Client: Which surface of the target does this antibody cover?

Consultant: It covers a patch of strands and neighbouring loops on an EfeO-type cupredoxin-like domain-containing protein from Bradyrhizobium, where acidic side chains lie among a few hydrophobic ones. All structures and effects discussed here come from computation, not from experiment.

Client: The target sequence is: MLVELVRKMIVAGGSLGMLLIATQVQAGGPNEICLTYANGQFDPKEPTVPADAPLTIRVKNMESKAIEFESETLKIEKVIAANSEAVLNVRAMKSGRYEFYNDFNEKARGFVNVQ

The starting antibody Fv is: VH: EVQLVESGGGLVQPGGSLRLSCAASGFAFSDKVMNWVRQAPGKGLEWVGEINTKANSYTTHYAESVKGRFTISRDDSKNSLYLQMNSLKTEDTAVYYCARAKYFTEGGVLFRVGLDPWGQGTTVTVSS VL: DIVMTQTPLSLSVTPGQPASISCKSSQSVLHSNGVNYLNWVLQKPGQSPQRLIYEASNRFSGVPDRFSGSGSGTDFTLKISRVEAEDVGVYYCMQGYSLITFGQGTKLEIK

Structure prediction before any mutation:
Amino acid sequence: MLVELVRKMIVAGGSLGMLLIATQVQAGGPNEICLTYANGQFDPKEPTVPADAPLTIRVKNMESKAIEFESETLKIEKVIAANSEAVLNVRAMKSGRYEFYNDFNEKARGFVNVQ
Amino acid sequence: EVQLVESGGGLVQPGGSLRLSCAASGFAFSDKVMNWVRQAPGKGLEWVGEINTKANSYTTHYAESVKGRFTISRDDSKNSLYLQMNSLKTEDTAVYYCARAKYFTEGGVLFRVGLDPWGQGTTVTVSS
Amino acid sequence: DIVMTQTPLSLSVTPGQPASISCKSSQSVLHSNGVNYLNWVLQKPGQSPQRLIYEASNRFSGVPDRFSGSGSGTDFTLKISRVEAEDVGVYYCMQGYSLITFGQGTKLEIK
Repeated sequence: MLVELVRKMIVAGGSLGMLLIATQVQAGGPNEICLTYANGQFDPKEPTVPADAPLTIRVKNMESKAIEFESETLKIEKVIAANSEAVLNVRAMKSGRYEFYNDFNEKARGFVNVQ
Repeated sequence: EVQLVESGGGLVQPGGSLRLSCAASGFAFSDKVMNWVRQAPGKGLEWVGEINTKANSYTTHYAESVKGRFTISRDDSKNSLYLQMNSLKTEDTAVYYCARAKYFTEGGVLFRVGLDPWGQGTTVTVSS
Repeated sequence: DIVMTQTPLSLSVTPGQPASISCKSSQSVLHSNGVNYLNWVLQKPGQSPQRLIYEASNRFSGVPDRFSGSGSGTDFTLKISRVEAEDVGVYYCMQGYSLITFGQGTKLEIK
């Protein structure tokens, strides 16, 4: 009871309480999605990210052969070696649905949903 | 649609010069290593050279058969690749293709997985 | 410079029969990461070259499974298990380990 009321009062009026909570504030990471390529497909296939913020796409190739992460609408064509990872930085995008695929296996496709 | 379109081919006398162009569309041209490949009539494919990106100081490499006579350049603002050919010989008669490298870099070294796409080519004829 | 040598330079095959093309490099194209930077490329009559095989043995999307690549280091083979009329053209091996060099090409014809 008293601990709950003190927490509410600290949040509502106490800059010292907010400072202690703020020192634990997790650094807002950049807008980042992580994709894994295994067994001929991406996972997740359709991640969602906020519009109007820079995007980082991390792609981990779990296969023993190279892939090419490709998206005409994101303007990305990146070869990723076997058992390797790439970090792709994309400028802020408007709301939309942005297709990507493995150019070395075009059946493997997905979308970045920007909302 | 990803496309490469070569132009600037023609007839030139030995000792002459010619400049080829390759217009790129449908991809982030400025981020790609680009190549010239040629094919003499009735002969096989011969790599001519490559040009790296701005991030790698536009470094170029050439086949020995053209080194010192040919210069590869690019204009990223125009999505264009160029081949300046000087001191032309009859042996330089060929169809000239531009092609985009598929590659990755490891420890600062470029490893080329393939070439895709290729343009349709432009014909250079060197004869008197 | 890595020199790529193809044999044979010309091959005449009855439809439905197998074909085999050898490619040898003057230096190993096998990287310490276990990858061979060896491609196979096809040029059909009157067309630009098109991709077939990467990293010695992996078919690009859309390449029929009758095409297979094998080999490592300096010795590579492209096989066509059952040649079809559409397979006519010139086949090149290409190394991407140190710059780019092509083999001389192998012309495949139907007899």

How do they meet?

Consultant: H: and L: mark the binder's heavy and light chains, and target residues have no prefix. Numbering runs sequentially along each chain and follows no antibody scheme. The heavy chain meets target E68, E77, V79 and A81, the light chain meets K65, A66 and E106, and both reach D103 and F104.

Client: The start is our running best. The first step is H:F27N in CDR-H1, where the phenylalanine only grazes target E77. What happens?

Consultant: It is predicted to diminish binding, so it is dropped. No reliable pose emerges, and such a marginal contact hardly explains the loss. The ring may help support its own loop.

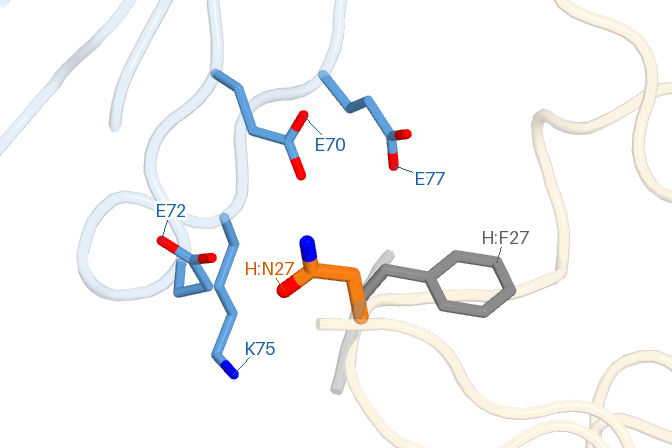
H:F27N, with the old side chain gray, the new one orange, and target E70, E72, K75 and E77 blue. The close-ups each come from a single predicted structure, whose polar contacts are dashed; the discussion ignores those that don't recur across predictions.

Client: What about H:F104V in CDR-H3? That phenylalanine rests against target A81.

Consultant: The mutation is predicted to be harmless but brings no gain, so the start stays. Valine contacts both V79 and A81, suggesting that a compact side chain can cover this hydrophobic spot as well as a ring does.

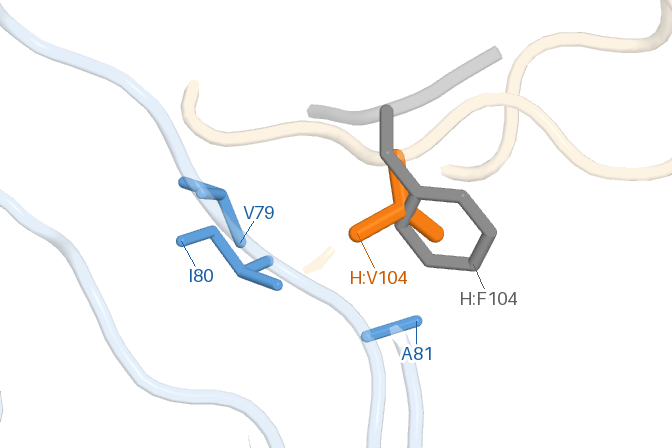
H:F104V beside target V79, I80 and A81.

Client: Next come H:K32N and H:V113L together. The CDR-H1 lysine lies against target E77 and forms a salt bridge with it, while the CDR-H3 valine touches target F104.

Consultant: The pair ranks lower and is set aside, with no trustworthy pose. Asparagine cannot supply the positive charge, and leucine may crowd the target's ring. Either could be responsible.

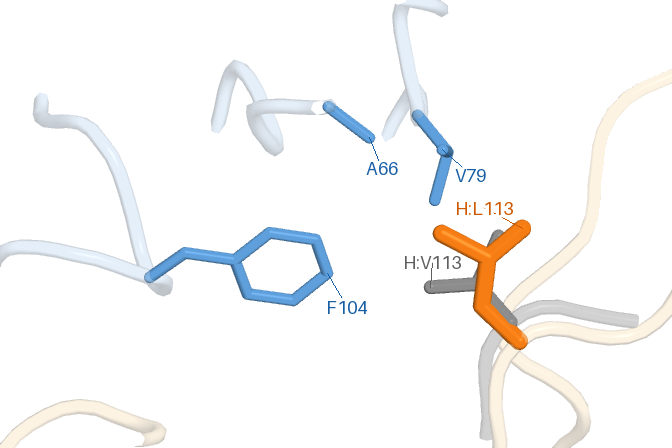
H:V113L with target A66, V79 and F104.

Client: Back at the phenylalanine on target A81, how does H:F104T fare?

Consultant: It ranks about level, leaving the running best unchanged. Threonine contacts V79 and A81. Elsewhere, L:S61 gains a backbone-to-backbone hydrogen bond with target F104, and L:E55 loses its packing against A66. Threonine is shaped like valine, which may be why it is tolerated despite its hydroxyl.

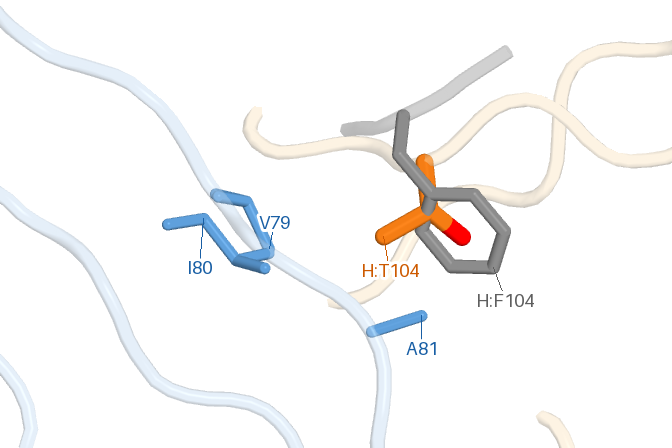
H:F104T near target V79, I80 and A81.

Client: And H:A28T with H:Y103T? The CDR-H1 alanine has no consistent target contact, and the CDR-H3 tyrosine just brushes V79.

Consultant: That variant is predicted to bind far worse and is discarded. Its pose is too uncertain to interpret. The tyrosine might brace CDR-H3, but this step cannot separate the two mutations.

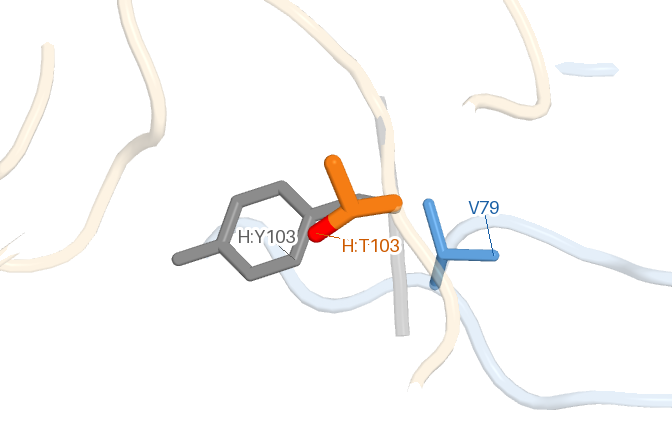
H:Y103T and target V79.

Client: Suppose H:A28T is paired with H:E106I in CDR-H3. Neither original residue keeps in contact with the target.

Consultant: This is predicted to boost binding, and both mutations enter the running best. H:T28 lightly touches K75 and E77, while H:I106 still has no lasting partner. The added touch may help, as may removing a negative charge from a binder facing an acidic surface, but neither is isolated. The result also makes H:Y103T the likelier cause of the previous loss.

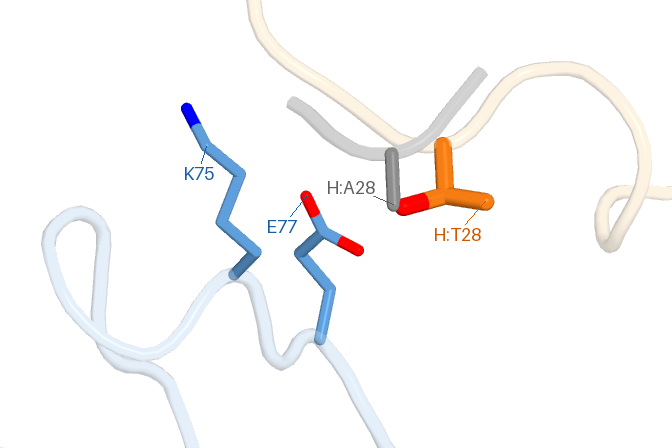
H:A28T alongside target K75 and E77.

Client: On that new background, what does L:F60S do? This CDR-L2 phenylalanine sits against target F104.

Consultant: It is expected to hurt badly, so L:F60 stays. The variant has no dependable pose, but serine is probably too small and polar to replace the packing between two aromatic rings.

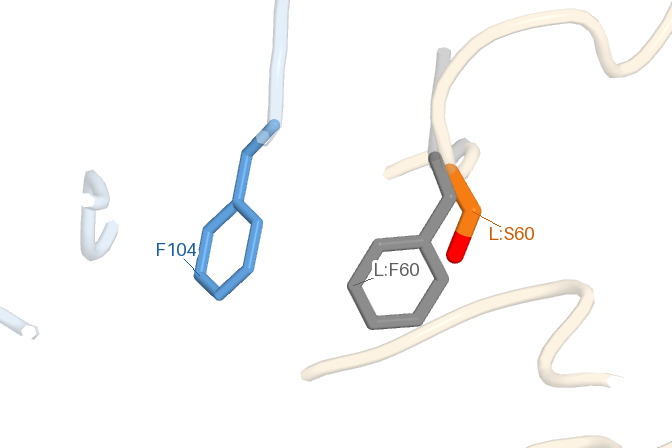
L:F60S, overlaid on the earlier design's pose, with target F104.

Client: The next step combines H:F27K and H:Y103F, at residues that skim target E77 and V79 respectively.

Consultant: It ranks far below the running best, and neither mutation is kept. No clear binding arrangement is predicted. Lysine might seem suited to the nearby acids, but losing the ring at H:27 or the hydroxyl at H:103 could unsettle the loops.

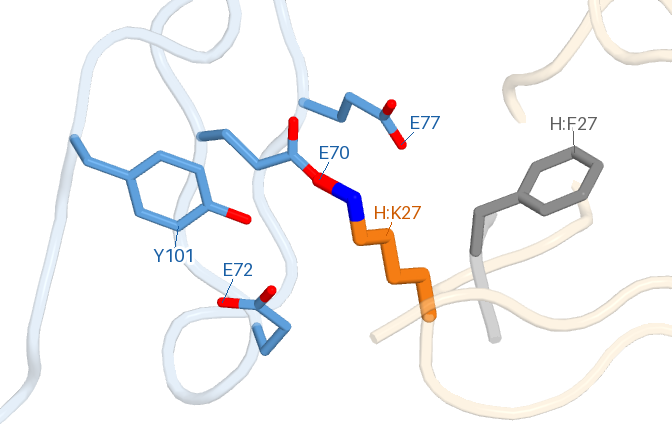
H:F27K with target E70, E72, E77 and Y101.

Client: What of H:F27Y with H:K102T? The phenylalanine grazes E77. The CDR-H3 lysine packs against target E68 and V79, with salt bridges to E68 and D103.

Consultant: Together they are predicted to be very harmful and are rejected. The new contacts are uncertain. Threonine can make neither salt bridge, which seems a greater disturbance than adding a hydroxyl to a ring, though H:F27Y may contribute.

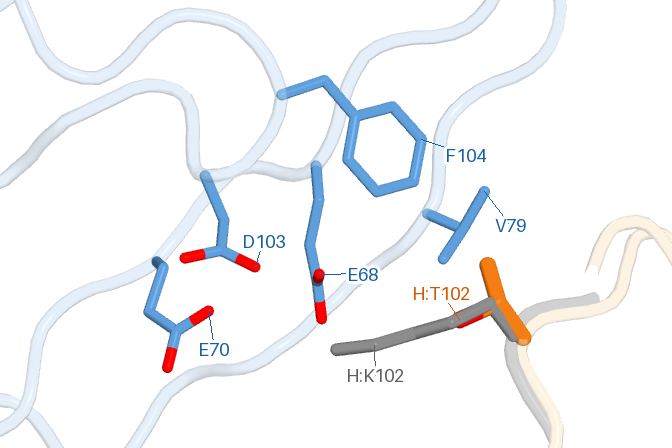
H:K102T, placed on the earlier design's pose, with target E68, E70, V79, D103 and F104.

Client: How about L:S61Y? This CDR-L2 serine nestles against target E106 and hydrogen-bonds to its backbone.

Consultant: It is predicted to diminish binding sharply, so the serine remains. There is no convincing pose. A small side chain can sit close to the target's backbone, where a tyrosine probably lacks room.

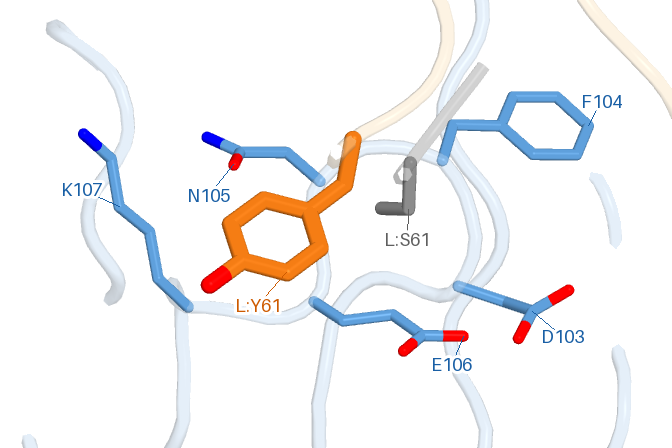
L:S61Y beside target D103, F104, N105, E106 and K107.

Client: Now take H:K102Y with L:S61N, changing the lysine that bridges E68 and D103 and the serine bonded to target E106.

Consultant: This variant ranks much lower, and the running best holds. With no reliable structure, I can only infer the cause: tyrosine removes the charge facing two acids, and asparagine may fit poorly in the serine's place.

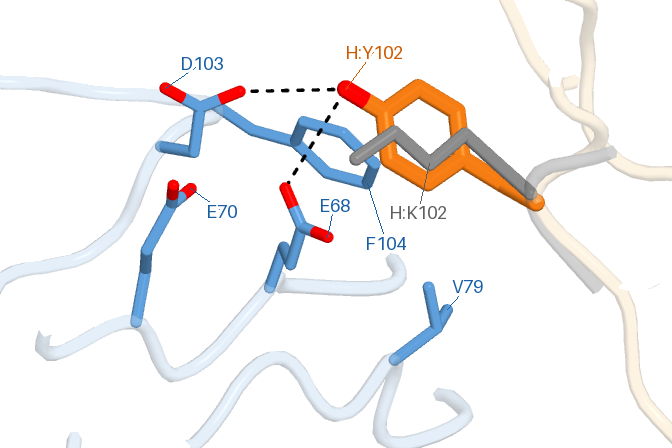
H:K102Y among target E68, E70, V79, D103 and F104.

Client: What does H:F104I give? In the running best, that phenylalanine touches both V79 and A81.

Consultant: It is predicted to be helpful and joins H:A28T and H:E106I in the running best. Isoleucine touches the same two residues, so the contacts alone do not explain the gain. Its branched hydrophobic shape may fit more snugly. Valine and threonine were neutral, although on the starting background.

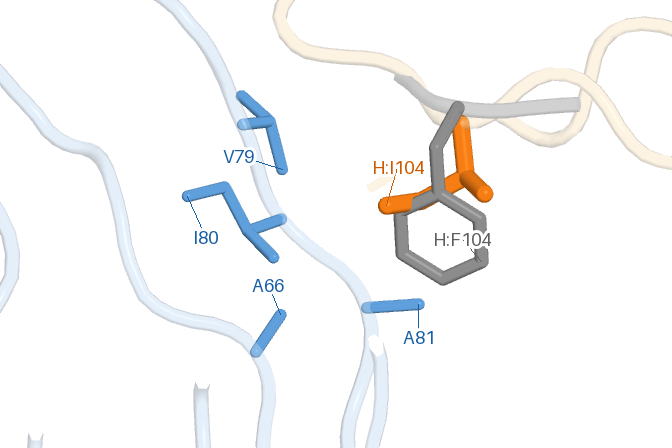
H:F104I with target A66, V79, I80 and A81.

Client: And H:K102H alone, replacing the lysine that lies on E68 and V79 and pairs with E68 and D103?

Consultant: The design is predicted to bind much worse, so the lysine is retained. No pose is well supported. Histidine is shorter and mostly uncharged at neutral pH, so it probably cannot bridge both acids. This isolates the position, and a need for reach and positive charge also fits the threonine and tyrosine variants.

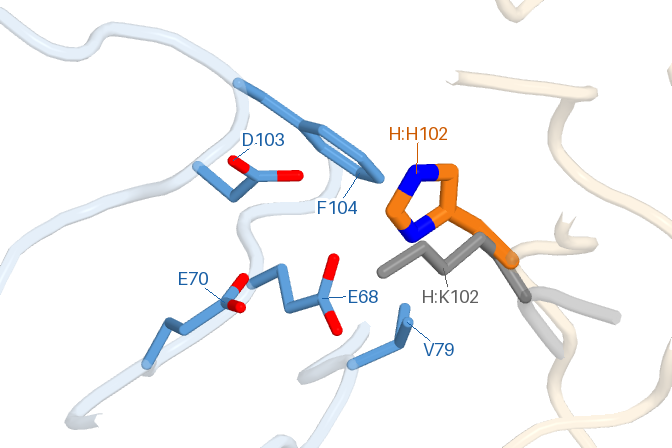
H:K102H near target E68, E70, V79, D103 and F104.

Client: Next are H:V33T and H:V113E. The first valine, in CDR-H1, has no regular target contact, and the second leans on target F104.

Consultant: They are expected to hurt greatly and are left out. The pose is unresolved. I suspect the glutamate, which would put a charge against a hydrophobic ring on an already acidic surface, but H:V33T cannot be cleared.

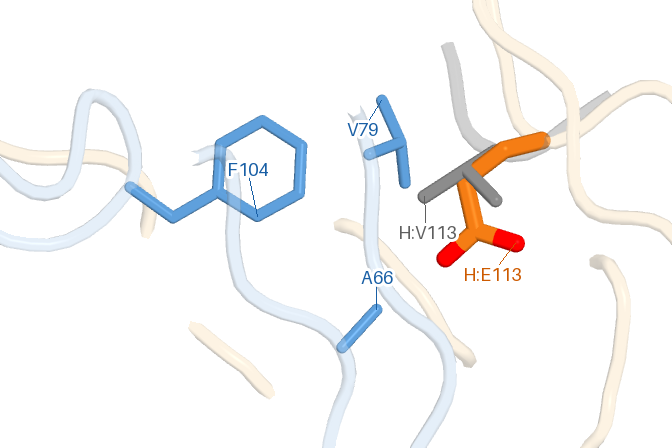
H:V113E, superimposed on the earlier design's pose, with target A66, V79 and F104.

Client: What about the framework mutation L:Y54W? The tyrosine packs against target A66 and F104 and hydrogen-bonds to the A66 backbone.

Consultant: It ranks far lower, so the tyrosine stays. The variant cannot be placed with confidence. Tryptophan is bulkier and lacks the hydroxyl, so it may spoil both the fit and the hydrogen bond despite being aromatic.

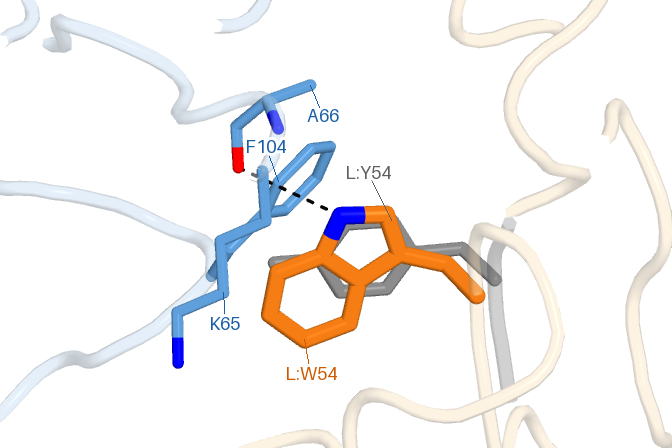
L:Y54W beside target K65, A66 and F104.

Client: Consider H:I104M with H:V113Y. The isoleucine covers V79 and A81, and the valine meets target F104.

Consultant: The combination is predicted to diminish binding severely and is not adopted. Again there is no firm pose. Tyrosine may be too large, or flexible methionine may pack less well. Every variant that changes H:V113 has ranked lower, though always with a second mutation present.

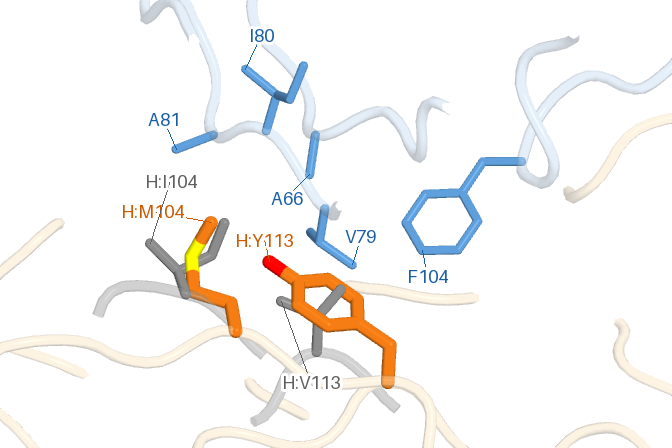
H:I104M and H:V113Y with target A66, V79, I80, A81 and F104.

Client: And H:G26R with H:I104V? The CDR-H1 glycine makes glancing contact with E77, and the isoleucine rests on V79 and A81.

Consultant: This pair ranks higher and becomes the running best. Valine keeps both contacts, while arginine finds no steady partner. L:E55 gains packing against A66, and H:D31 comes near the like-charged E77. The arginine might attract the acidic surface from a distance, but the contacts do not settle which mutation helps.

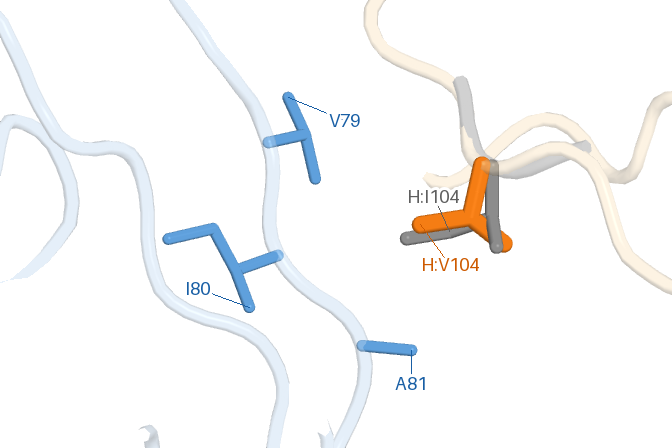
H:I104V against target V79, I80 and A81.

Client: Which design is best overall?

Consultant: The one carrying H:G26R, H:A28T, H:F104V and H:E106I. It is predicted to bind far better than the start, and its confidently modelled interface includes a backbone hydrogen bond between H:T28 and target E77.

Its sequence is: VH: EVQLVESGGGLVQPGGSLRLSCAASRFTFSDKVMNWVRQAPGKGLEWVGEINTKANSYTTHYAESVKGRFTISRDDSKNSLYLQMNSLKTEDTAVYYCARAKYVTIGGVLFRVGLDPWGQGTTVTVSS VL: DIVMTQTPLSLSVTPGQPASISCKSSQSVLHSNGVNYLNWVLQKPGQSPQRLIYEASNRFSGVPDRFSGSGSGTDFTLKISRVEAEDVGVYYCMQGYSLITFGQGTKLEIK

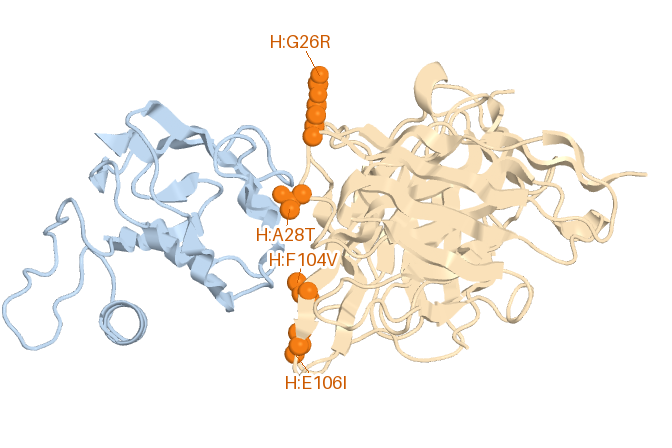
The whole final complex, with the target pale blue, the binder pale orange and side chains that differ from the start as orange spheres.

Client: So what does this target want from a binder?

Consultant: The predictions favor positive charge facing its acids, above all lysine at H:102 reaching E68 and D103. Lysine at H:32 against E77 also looks useful, though that evidence comes from a paired mutation.

Around target F104, they favor phenylalanine at L:60, tyrosine at L:54 with its bond to the A66 backbone, and probably a small hydrophobic valine at H:113. A small serine at L:61 suits the backbone of target E106. Over V79 and A81, H:104 is tolerant, and the higher-ranking designs use isoleucine or valine there.

The predictions argue against removing the H:K102 charge, enlarging L:Y54 or L:S61, or trading L:F60 for a small polar residue. They also favor keeping H:F27 and, less certainly, H:Y103, although both hardly touch the target. At the edges, the two helpful paired steps each make the binder's net charge more positive, a plausible match for this acidic surface that no single mutation confirms.